# Mutating an antibody Fv against a DUF3343 domain-containing protein

Target, a DUF3343 domain-containing protein from Clostridiaceae (residues unprefixed): MEEFYLLTFKNTHDAIGCEKLLKEKKLMLQIMPTPTSMTKSCGISIKVSKESIEEIKALINRNELSVKVIYLYIERQFTVINIDK

Starting Fv (heavy chain H:, light chain L:, each numbered sequentially): VH: DVQLQESGPSLVKPSQTLSLTCSVTGDSVSSNSWSWIRKFPGNRLEYMGFVDINGNTNYNPSLKSRISITRDTSKNQYYLDLNSVTTEDTATYYCANRKLYYWGQGTLVTVSA VL: DIVLTQSPATLSVTPGNSVSLSCRASQSIYYKLHWYQQKSHESPRLLIKYAEIQISGIPSRFSGSGSGTDFTLSINSVETEDFGMYFCQQSEKDPYTFGGGTKLEIK

Modelled complex:
């Protein structure tokens, strides 16, 4: 069963910046088209694994990444994840 | 939609086998994975094991030599057998699906001479 | 086995106030932590799956947070029907294990 996190962005600049930073930190990522149901987001999204999410949340909280929404994909559904914790 | 109901004796003597039945409605026993859980006096919960769609079992190592989980697809039931019980096996026994989304109501089994 | 430690053991609250219940895992279980409510003489009821996903039909005052080893169940504006036992459960490794529970009681 496929399980992953999806990062969405308000613009392409933020998506490209996130890709660059995650690559520099050697975190696994996959670029993918943003699902059409996620309106008002940039068409580029980044899929990341569960092993990376704690570091990614820390980067967001330190304002080193600009991410619009984090989704968890599990049981064939996307669920919005709370970034602040 | 899915409903589970435990049945069996409420009193078992030490050294005997505890045998319980779970009757499943709203799903086929052969189409899902099914588990047994018990709750001891003092509110400690223990996941005992499960039987999967293929009939393979996975048991809690603490019970492996004593536990058997089986099923009967024609009756849409699955079963718990726990051998050589002691008073420490006194607990409320629940049947549930493997992921614990659906639970039976529970049945108290007392092990006493 | 993965040990889940719940704290506090008992939490006394006046209805209308908010509370948080803690569950700590002995090793990372990522997001595979689930929360249950059990009232006297009832079976456990799933409230939150995968740390943060609310189950359909559960009041919105229940929410979950956390990942890795530290998890929290929050209840905003506790109601009288919320009193009872709360358990966390992990599904990262077999056998699944439960926390020791937190009793939520009226102050």
């Amino acid at each position: 069963m496929e399980e992953f996190y999806l990062l969405t962005f308000k613009n392409t600049h933020d998506a490209i910046g996130c890709e660059k930073l995650l690559k520099e930190k050697k975190l696994m990522l996959q670029i993918m088209p943003t699902p059409t149901s996620m309106t008002k987001s940039c068409g580029i999204s980044i899929k990341v694994s569960k092993e990376s999410i704690e570091e990614i949340k820390a980067l967001i909280n330190r304002n080193e990444l600009s991410v619009k929404v984090i989704y968890l994909y599990i049981e064939r559904q996307f669920t919005v994840i709370n970034i602040d914790k | 939609d899915v409903q589970l109901q435990e049945s069996g004796p409420s009193l078992v003597k030490p050294s005997q086998t505890l045998s319980l039945t779970c009757s499943v409605t709203g799903d086929s026993v052969s189409s899902n994975s099914w588990s047994w859980i018990r709750k001891f006096p003092g509110n400690r919960l223990e996941y005992m094991g499960f039987v999967d769609i293929n009939g393979n079992t996975n048991y809690n190592p603490s019970l492996k030599s004593r536990i058997s989980i089986t099923r009967d697809t024609s009756k849409n039931q699955y079963y718990l057998d726990l051998n050589s019980v002691t008073t420490e096996d006194t607990a409320t026994y629940y049947c549930a699906n493997r992921k614990l989304y659906y639970w039976g109501q529970g049945t108290l089994v007392t092990v006493s001479a | 086995d993965i040990v889940l430690t719940q704290s506090p053991a008992t939490l006394s609250v006046t209805p209308g106030n908010s509370v948080s219940l803690s569950c700590r895992a002995s090793q990372s279980i990522y997001y595979k932590l689930h929360w249950y409510q059990q009232k006297s003489h009832e079976s456990p009821r799933l409230l939150i799956k995968y740390a943060e996903i609310q189950i359909s039909g559960i009041p919105s005052r229940f929410s979950g947070s956390g990942s890795g080893t530290d998890f929290t169940l929050s209840i905003n504006s506790v109601e009288t029907e919320d009193f009872g036992m709360y358990f966390c459960q992990q599904s990262e490794k077999d056998p699944y294990t439960f926390g020791g529970g937190t009793k939520l009681e009226i102050k």

Every structure and effect described here is a computational prediction, and none has been confirmed by experiment.

## 1. L:Y31M/L:I55V

Here L:Y31M/L:I55V sharply lowers predicted binding relative to the parent sequence, the best design so far. In CDR-L1, L:Y31 hydrogen-bonds to E3 and lies against E3, Y5, K50, L72 and I74, whereas L:I55 in CDR-L2 makes no lasting contact. The mutant cannot be placed reliably on the target. Losing the tyrosine ring and hydroxyl may contribute, but the two mutations are not separated.

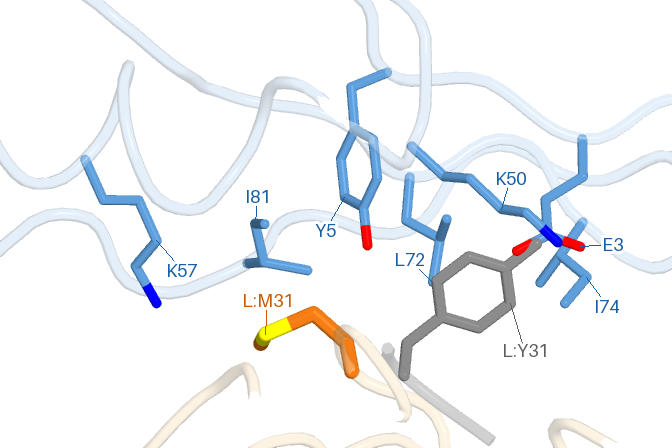
L:Y31M near E3, Y5, K50, L72 and I74, with the old side chain gray, the new one orange and target residues blue. These views use one predicted model apiece and draw its polar contacts as dashes; a bond that most other predictions lack is treated as absent in the text.

## 2. L:Y31M/L:D94E

Predicted affinity after L:Y31M/L:D94E stands far below that of the parent sequence, and the binding mode is again uncertain. L:D94 in CDR-L3 has no persistent target contact. The shared methionine, which cannot reproduce the tyrosine's bond to E3, may be poorly tolerated in these surroundings.

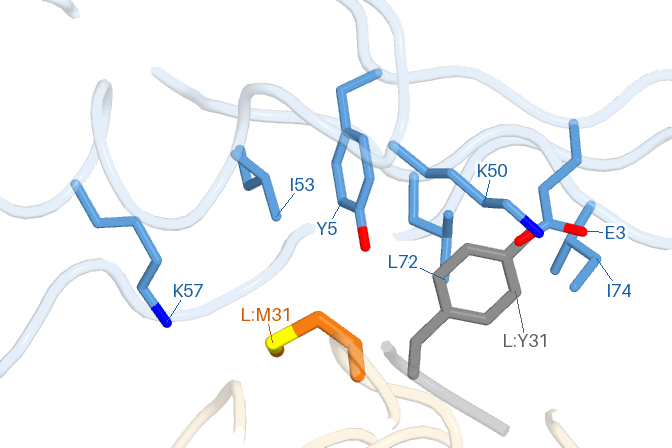
L:Y31M with E3, Y5, K50, L72 and I74.

## 3. L:Y30I/L:Y31T

Should L:Y30I/L:Y31T be made, recognition of the target is expected to deteriorate severely. L:Y30 rests against K50 and E51 on a target helix. Two neighboring rings give way to smaller, β-branched side chains that probably cover this surface poorly, and no dependable complex emerges.

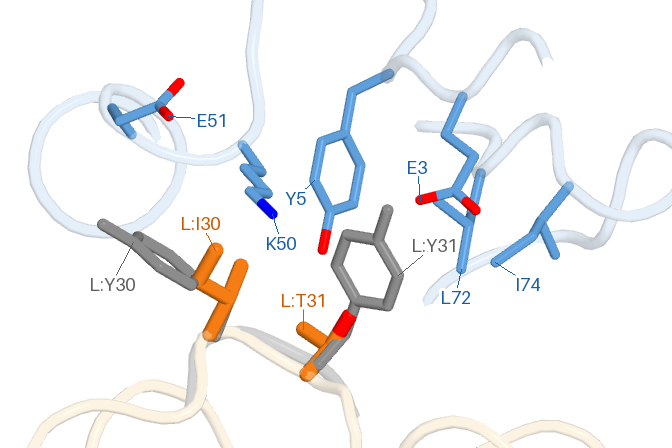
L:Y30I/L:Y31T overlaid on the parent pose, with E3, K50, E51 and L72.

## 4. L:Y30W/L:Y31F

By the model's reckoning, L:Y30W/L:Y31F is a much weaker binder than the parent sequence, with no well-defined pose. Keeping both positions aromatic is therefore insufficient. Tryptophan may be too bulky beside K50 and E51, and phenylalanine lacks the hydroxyl to bond with E3.

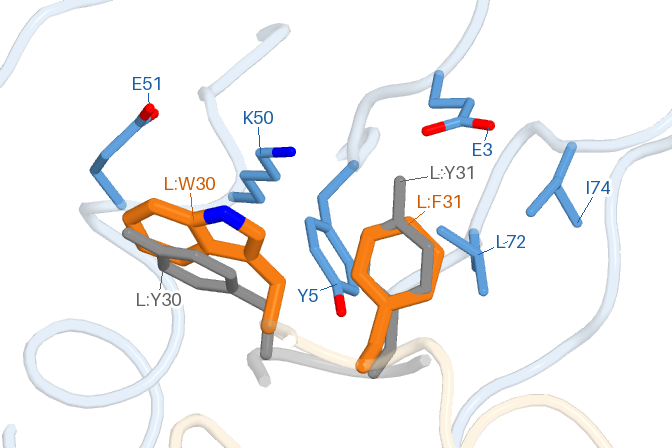
L:Y30W/L:Y31F with E3, Y5, K50 and E51.

## 5. L:Y31L/L:K49R

Here L:Y31L/L:K49R lowers predicted binding. Framework residue L:K49 forms a salt bridge with the target's loop residue E75. Arginine retains the charge in a larger, flatter group, while leucine offers E3 no polar partner. The mutant's placement is too uncertain to show which matters.

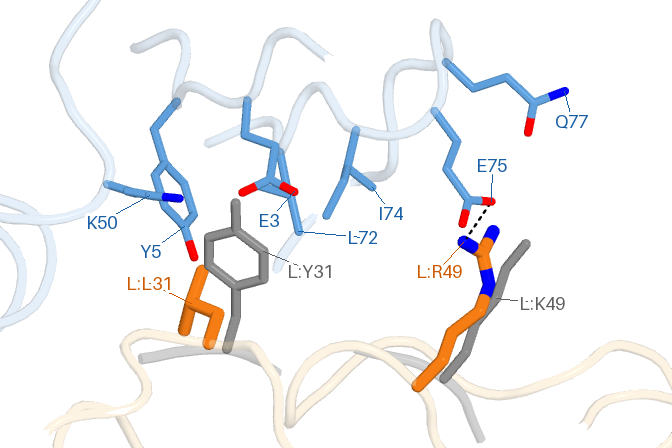
L:Y31L/L:K49R with E3, L72, I74 and E75.

## 6. L:Y31M/L:K32H

Computed affinity after L:Y31M/L:K32H stands above that of the parent sequence, which this mutant replaces. L:K32 forms a salt bridge with E3 but also sits near the like-charged K50. Histidine, usually neutral, touches and hydrogen-bonds to E3 instead, and L:M31 settles against Y5 and I81. E54 exchanges its hydrogen bond with L:S67 for bonds with L:S28 and the L:G68 backbone.

Since L:Y31M fares badly in mutants 1 and 2, its effect appears to depend on context. Histidine plausibly relieves the repulsion from K50 while still satisfying E3.

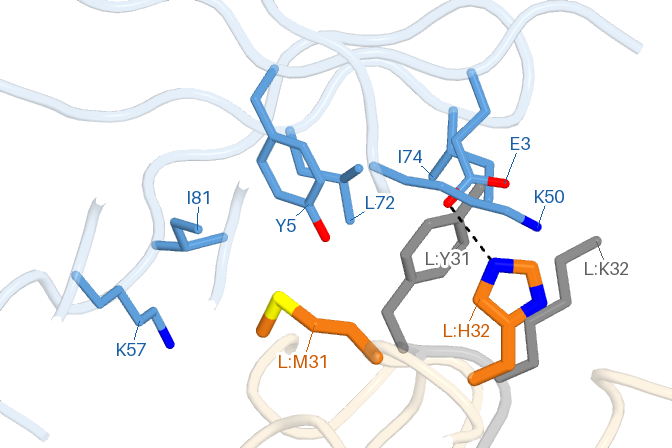
L:Y31M/L:K32H with E3, Y5, K50 and I81.

## 7. L:A51I/L:K93S

Should L:A51I/L:K93S be made, recognition is predicted to improve, and both mutations are carried forward. Neither position, in CDR-L2 and CDR-L3 respectively, steadily touches the target before or after. However, L:M31 shifts from Y5 and I81 toward E3, K50 and L72, and L:S28 loses its bond to E54. The benefit may come indirectly from reseating the loops.

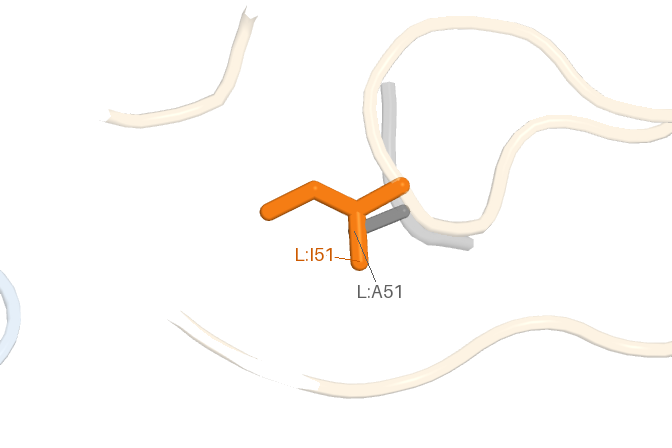
L:A51I, with no target residue near enough to draw.

## 8. H:Y101F/L:E52P

By the model's reckoning, H:Y101F/L:E52P is a weaker binder than the parent sequence. H:Y101 in CDR-H3 hydrogen-bonds to E75, which phenylalanine only grazes. In CDR-L2, proline preserves the contact of L:E52 with I81 but loses its hydrogen bond to the N82 backbone. L:M31 regains Y5, yet this apparently does not compensate for the missing polar interactions.

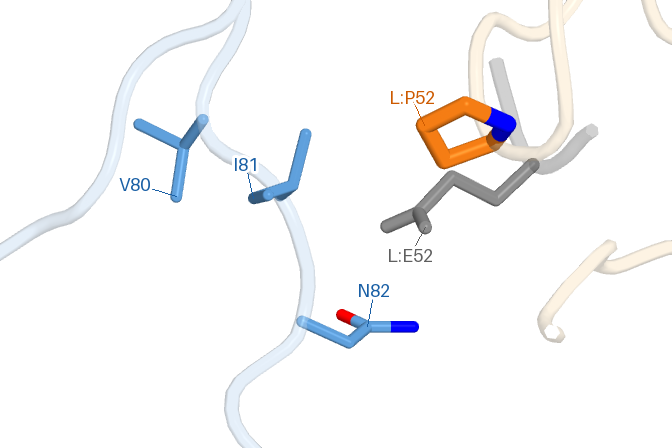
L:E52P with V80, I81 and N82.

## 9. L:Y30D/L:Y50F

Here L:Y30D/L:Y50F greatly lowers predicted binding and leaves the pose unresolved. L:Y50 in CDR-L2 lies against I74 and E75 and hydrogen-bonds to the latter, a bond phenylalanine cannot make. Aspartate at L:30 removes a ring and would bring negative charge near E51. Either could be costly.

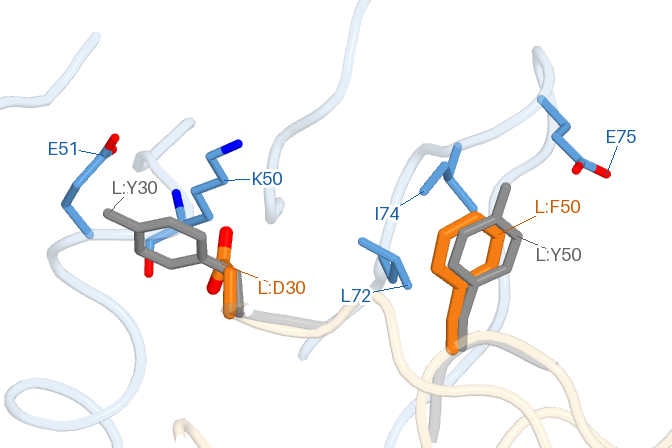
L:Y30D/L:Y50F overlaid on the parent pose, with K50, E51, I74 and E75.

## 10. L:M31Y/L:H32K

Predicted affinity after the reversion L:M31Y/L:H32K stands below that of the parent sequence. Tyrosine covers the same residues as methionine, adds Y5 and restores its hydrogen bond to E3. Lysine recovers the E3 salt bridge, along with its proximity to K50. The richer contacts bring no advantage, consistent with a penalty for placing like charges together.

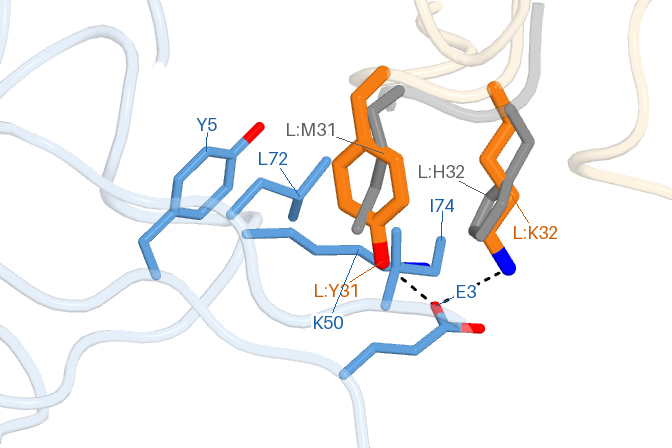
L:M31Y/L:H32K with E3, Y5, K50, L72 and I74.

## 11. L:M31F/L:D94E

Should L:M31F/L:D94E be made, recognition is expected to deteriorate markedly. Phenylalanine keeps the methionine's contacts with E3, K50, L72 and I74 and adds Y5, while L:94 still has no stable partner. These contacts do not explain the loss. L:D94E also occurs in mutant 2, so an indirect cost is possible.

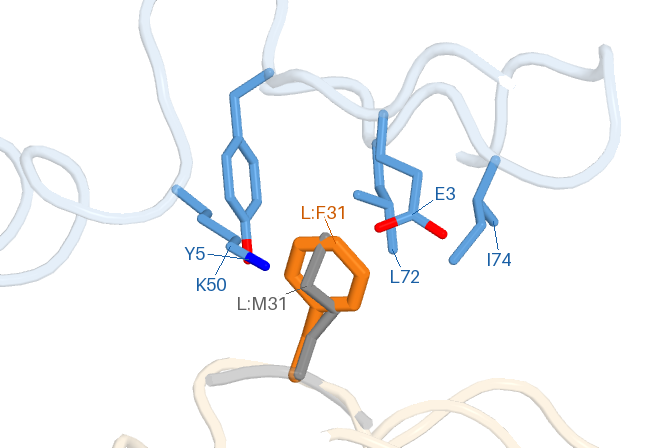
L:M31F with E3, Y5, K50, L72 and I74.

## 12. H:Y101R/L:Y30W

By the model's reckoning, H:Y101R/L:Y30W is a far weaker binder than the parent sequence and has no reliable orientation. Arginine could in principle pair with E75, but H:K99 and L:K49 already do so, and further positive charge may crowd the site. Tryptophan at L:30, also present in mutant 4, is equally suspect.

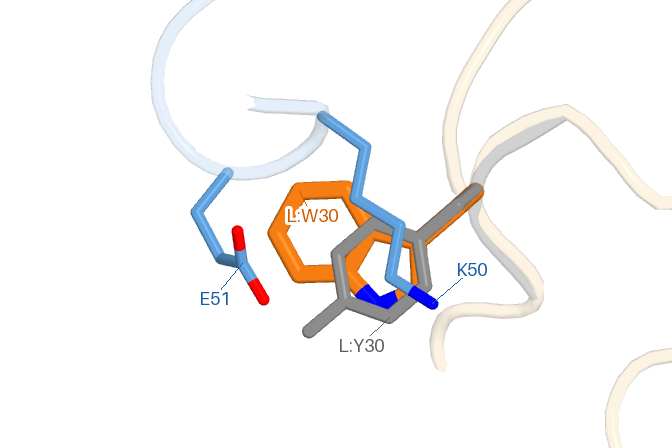
L:Y30W overlaid on the parent pose, with K50 and E51.

## 13. L:Y50I/L:E52D

Here L:Y50I/L:E52D steeply lowers predicted binding, and no convincing complex forms in the model. Isoleucine could suit the hydrophobic I74 but cannot hydrogen-bond to E75. Aspartate keeps the charge of L:E52 but, being one methylene shorter, may fail to reach the N82 backbone.

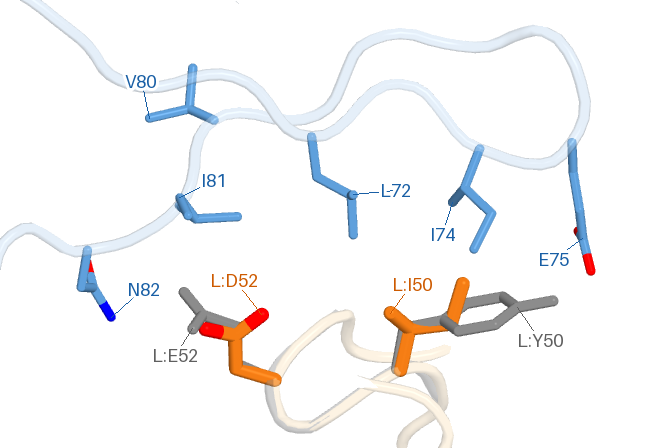
L:Y50I/L:E52D overlaid on the parent pose, with I74, E75, I81 and N82.

## 14. H:I53P/H:R98K

Computed affinity after H:I53P/H:R98K stands above that of the parent sequence, and this mutant becomes the new parent. Neither H:53 in CDR-H2 nor H:98 in CDR-H3 engages the target steadily in either form, so contacts leave the gain unexplained. Proline might stiffen its loop, or lysine might influence the adjacent H:K99, which pairs with E75.

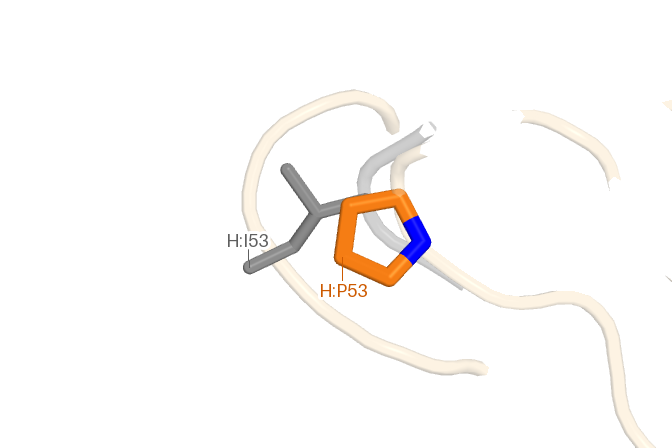
H:I53P, with no target residue within drawing distance.

## 15. L:E52R/L:I53L

Should L:E52R/L:I53L be made, recognition is predicted to deteriorate strongly, leaving the binding geometry in doubt. Arginine reverses the charge of the residue that meets I81 and N82, and its side chain cannot accept a hydrogen bond as glutamate does. Leucine alters the branching of L:I53, which rests on T79. The charge reversal seems the likelier cause, though it is not tested alone.

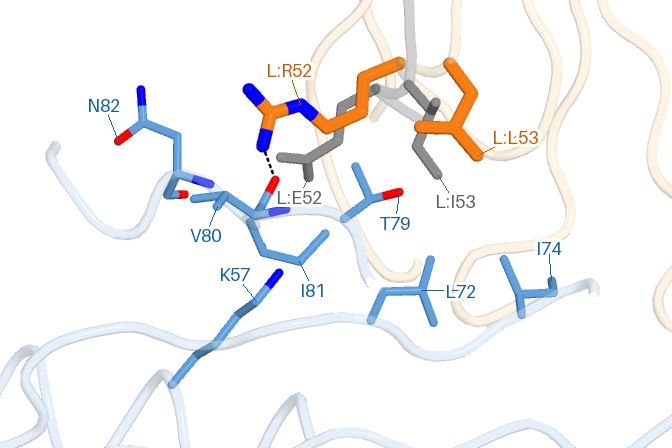
L:E52R/L:I53L with K57, T79, I81 and N82.

## 16. H:Y101E/L:Y30R

By the model's reckoning, H:Y101E/L:Y30R binds far more weakly than the parent sequence, with no trustworthy pose. Glutamate would confront E75 with a like charge in place of a hydrogen-bond donor. Arginine could attract E51 but repel its neighbor K50, a mixed surface that a neutral ring may suit better.

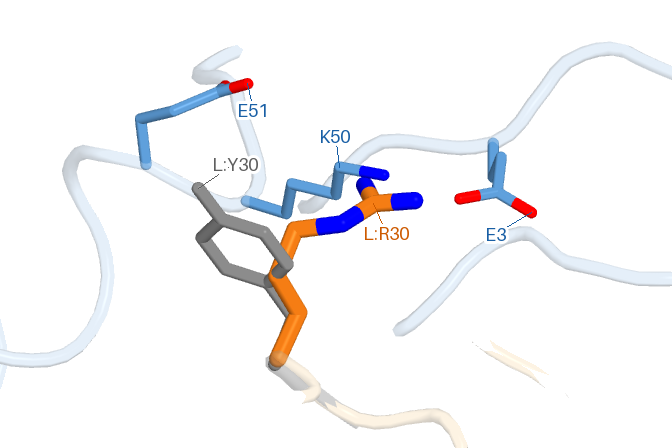
L:Y30R overlaid on the parent pose, with E3, K50 and E51.

## 17. L:K49F/L:Y50L

Here L:K49F/L:Y50L substantially lowers predicted binding, and the model cannot settle on a complex. The new side chains can supply neither the salt bridge nor the hydrogen bond to E75. Surrounding a carboxylate with nonpolar groups probably costs it solvation without repayment.

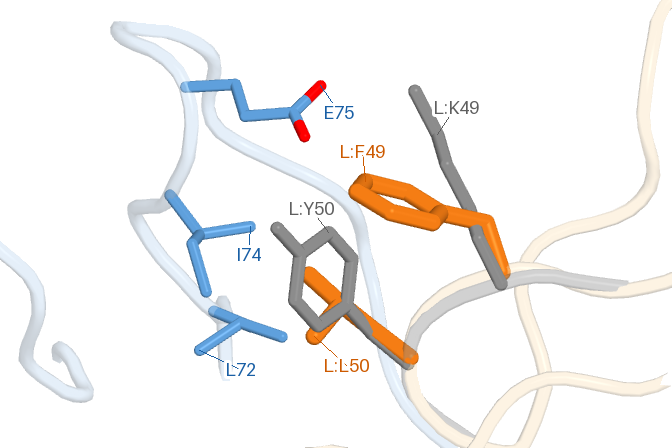
L:K49F/L:Y50L overlaid on the parent pose, with L72, I74 and E75.

## 18. L:Y30T/L:Y50P

Predicted affinity after L:Y30T/L:Y50P stands far below that of the parent sequence, and the pose is indeterminate. Threonine offers K50 and E51 little surface. Proline removes the ring and hydroxyl that meet I74 and E75, and may also distort CDR-L2.

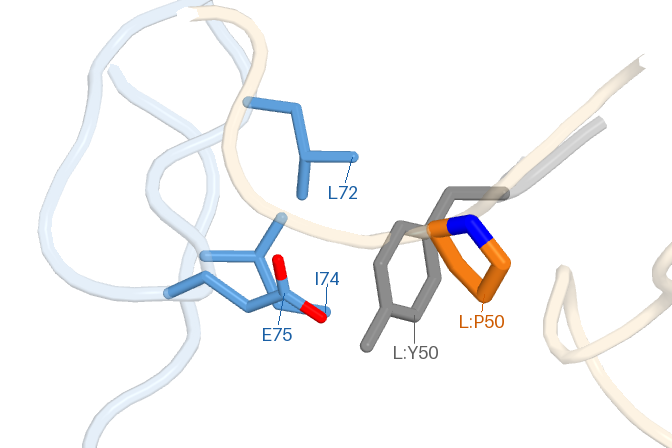
L:Y50P overlaid on the parent pose, with L72, I74 and E75.

## What the predictions favor

The best design is mutant 14, which accumulates H:I53P/H:R98K and L:Y31M/L:K32H/L:A51I/L:K93S. It is predicted to bind far better than the starting Fv, through a confidently modelled interface.

Final Fv: VH: DVQLQESGPSLVKPSQTLSLTCSVTGDSVSSNSWSWIRKFPGNRLEYMGFVDPNGNTNYNPSLKSRISITRDTSKNQYYLDLNSVTTEDTATYYCANKKLYYWGQGTLVTVSA VL: DIVLTQSPATLSVTPGNSVSLSCRASQSIYMHLHWYQQKSHESPRLLIKYIEIQISGIPSRFSGSGSGTDFTLSINSVETEDFGMYFCQQSESDPYTFGGGTKLEIK

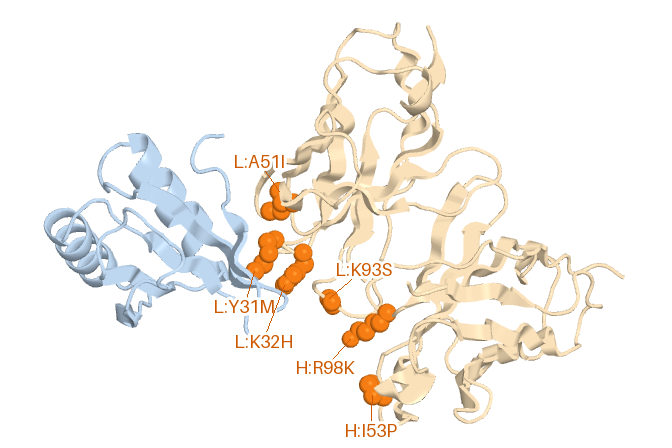
The final complex, with the target pale blue, the binder pale orange and side chains that differ from the start as orange spheres.

The predictions favor positive charge and hydroxyl donors around E75: lysines at H:99 and L:49, and tyrosines at H:101 and L:50, the latter also covering I74. On the target helix, they favor tyrosine at L:30 against K50 and E51, while L:E92 pairs with K50 and L:S67 touches E54. Further along the target, glutamate at L:52 meets I81 and the N82 backbone, and isoleucine at L:53 meets T79.

Around E3, K50, L72 and I74, the preferred combination is a flexible methionine at L:31 with histidine at L:32, which bonds to E3 without a full positive charge near K50. Positions without direct contacts also merit attention, since mutations there bring two of the three predicted gains.

The changes to avoid are removing the polar partners of E75, replacing L:Y30 or L:E52, and changing L:Y31 while L:K32 remains. Because every mutant carries two mutations, these preferences are inferred from pairs rather than established for single residues.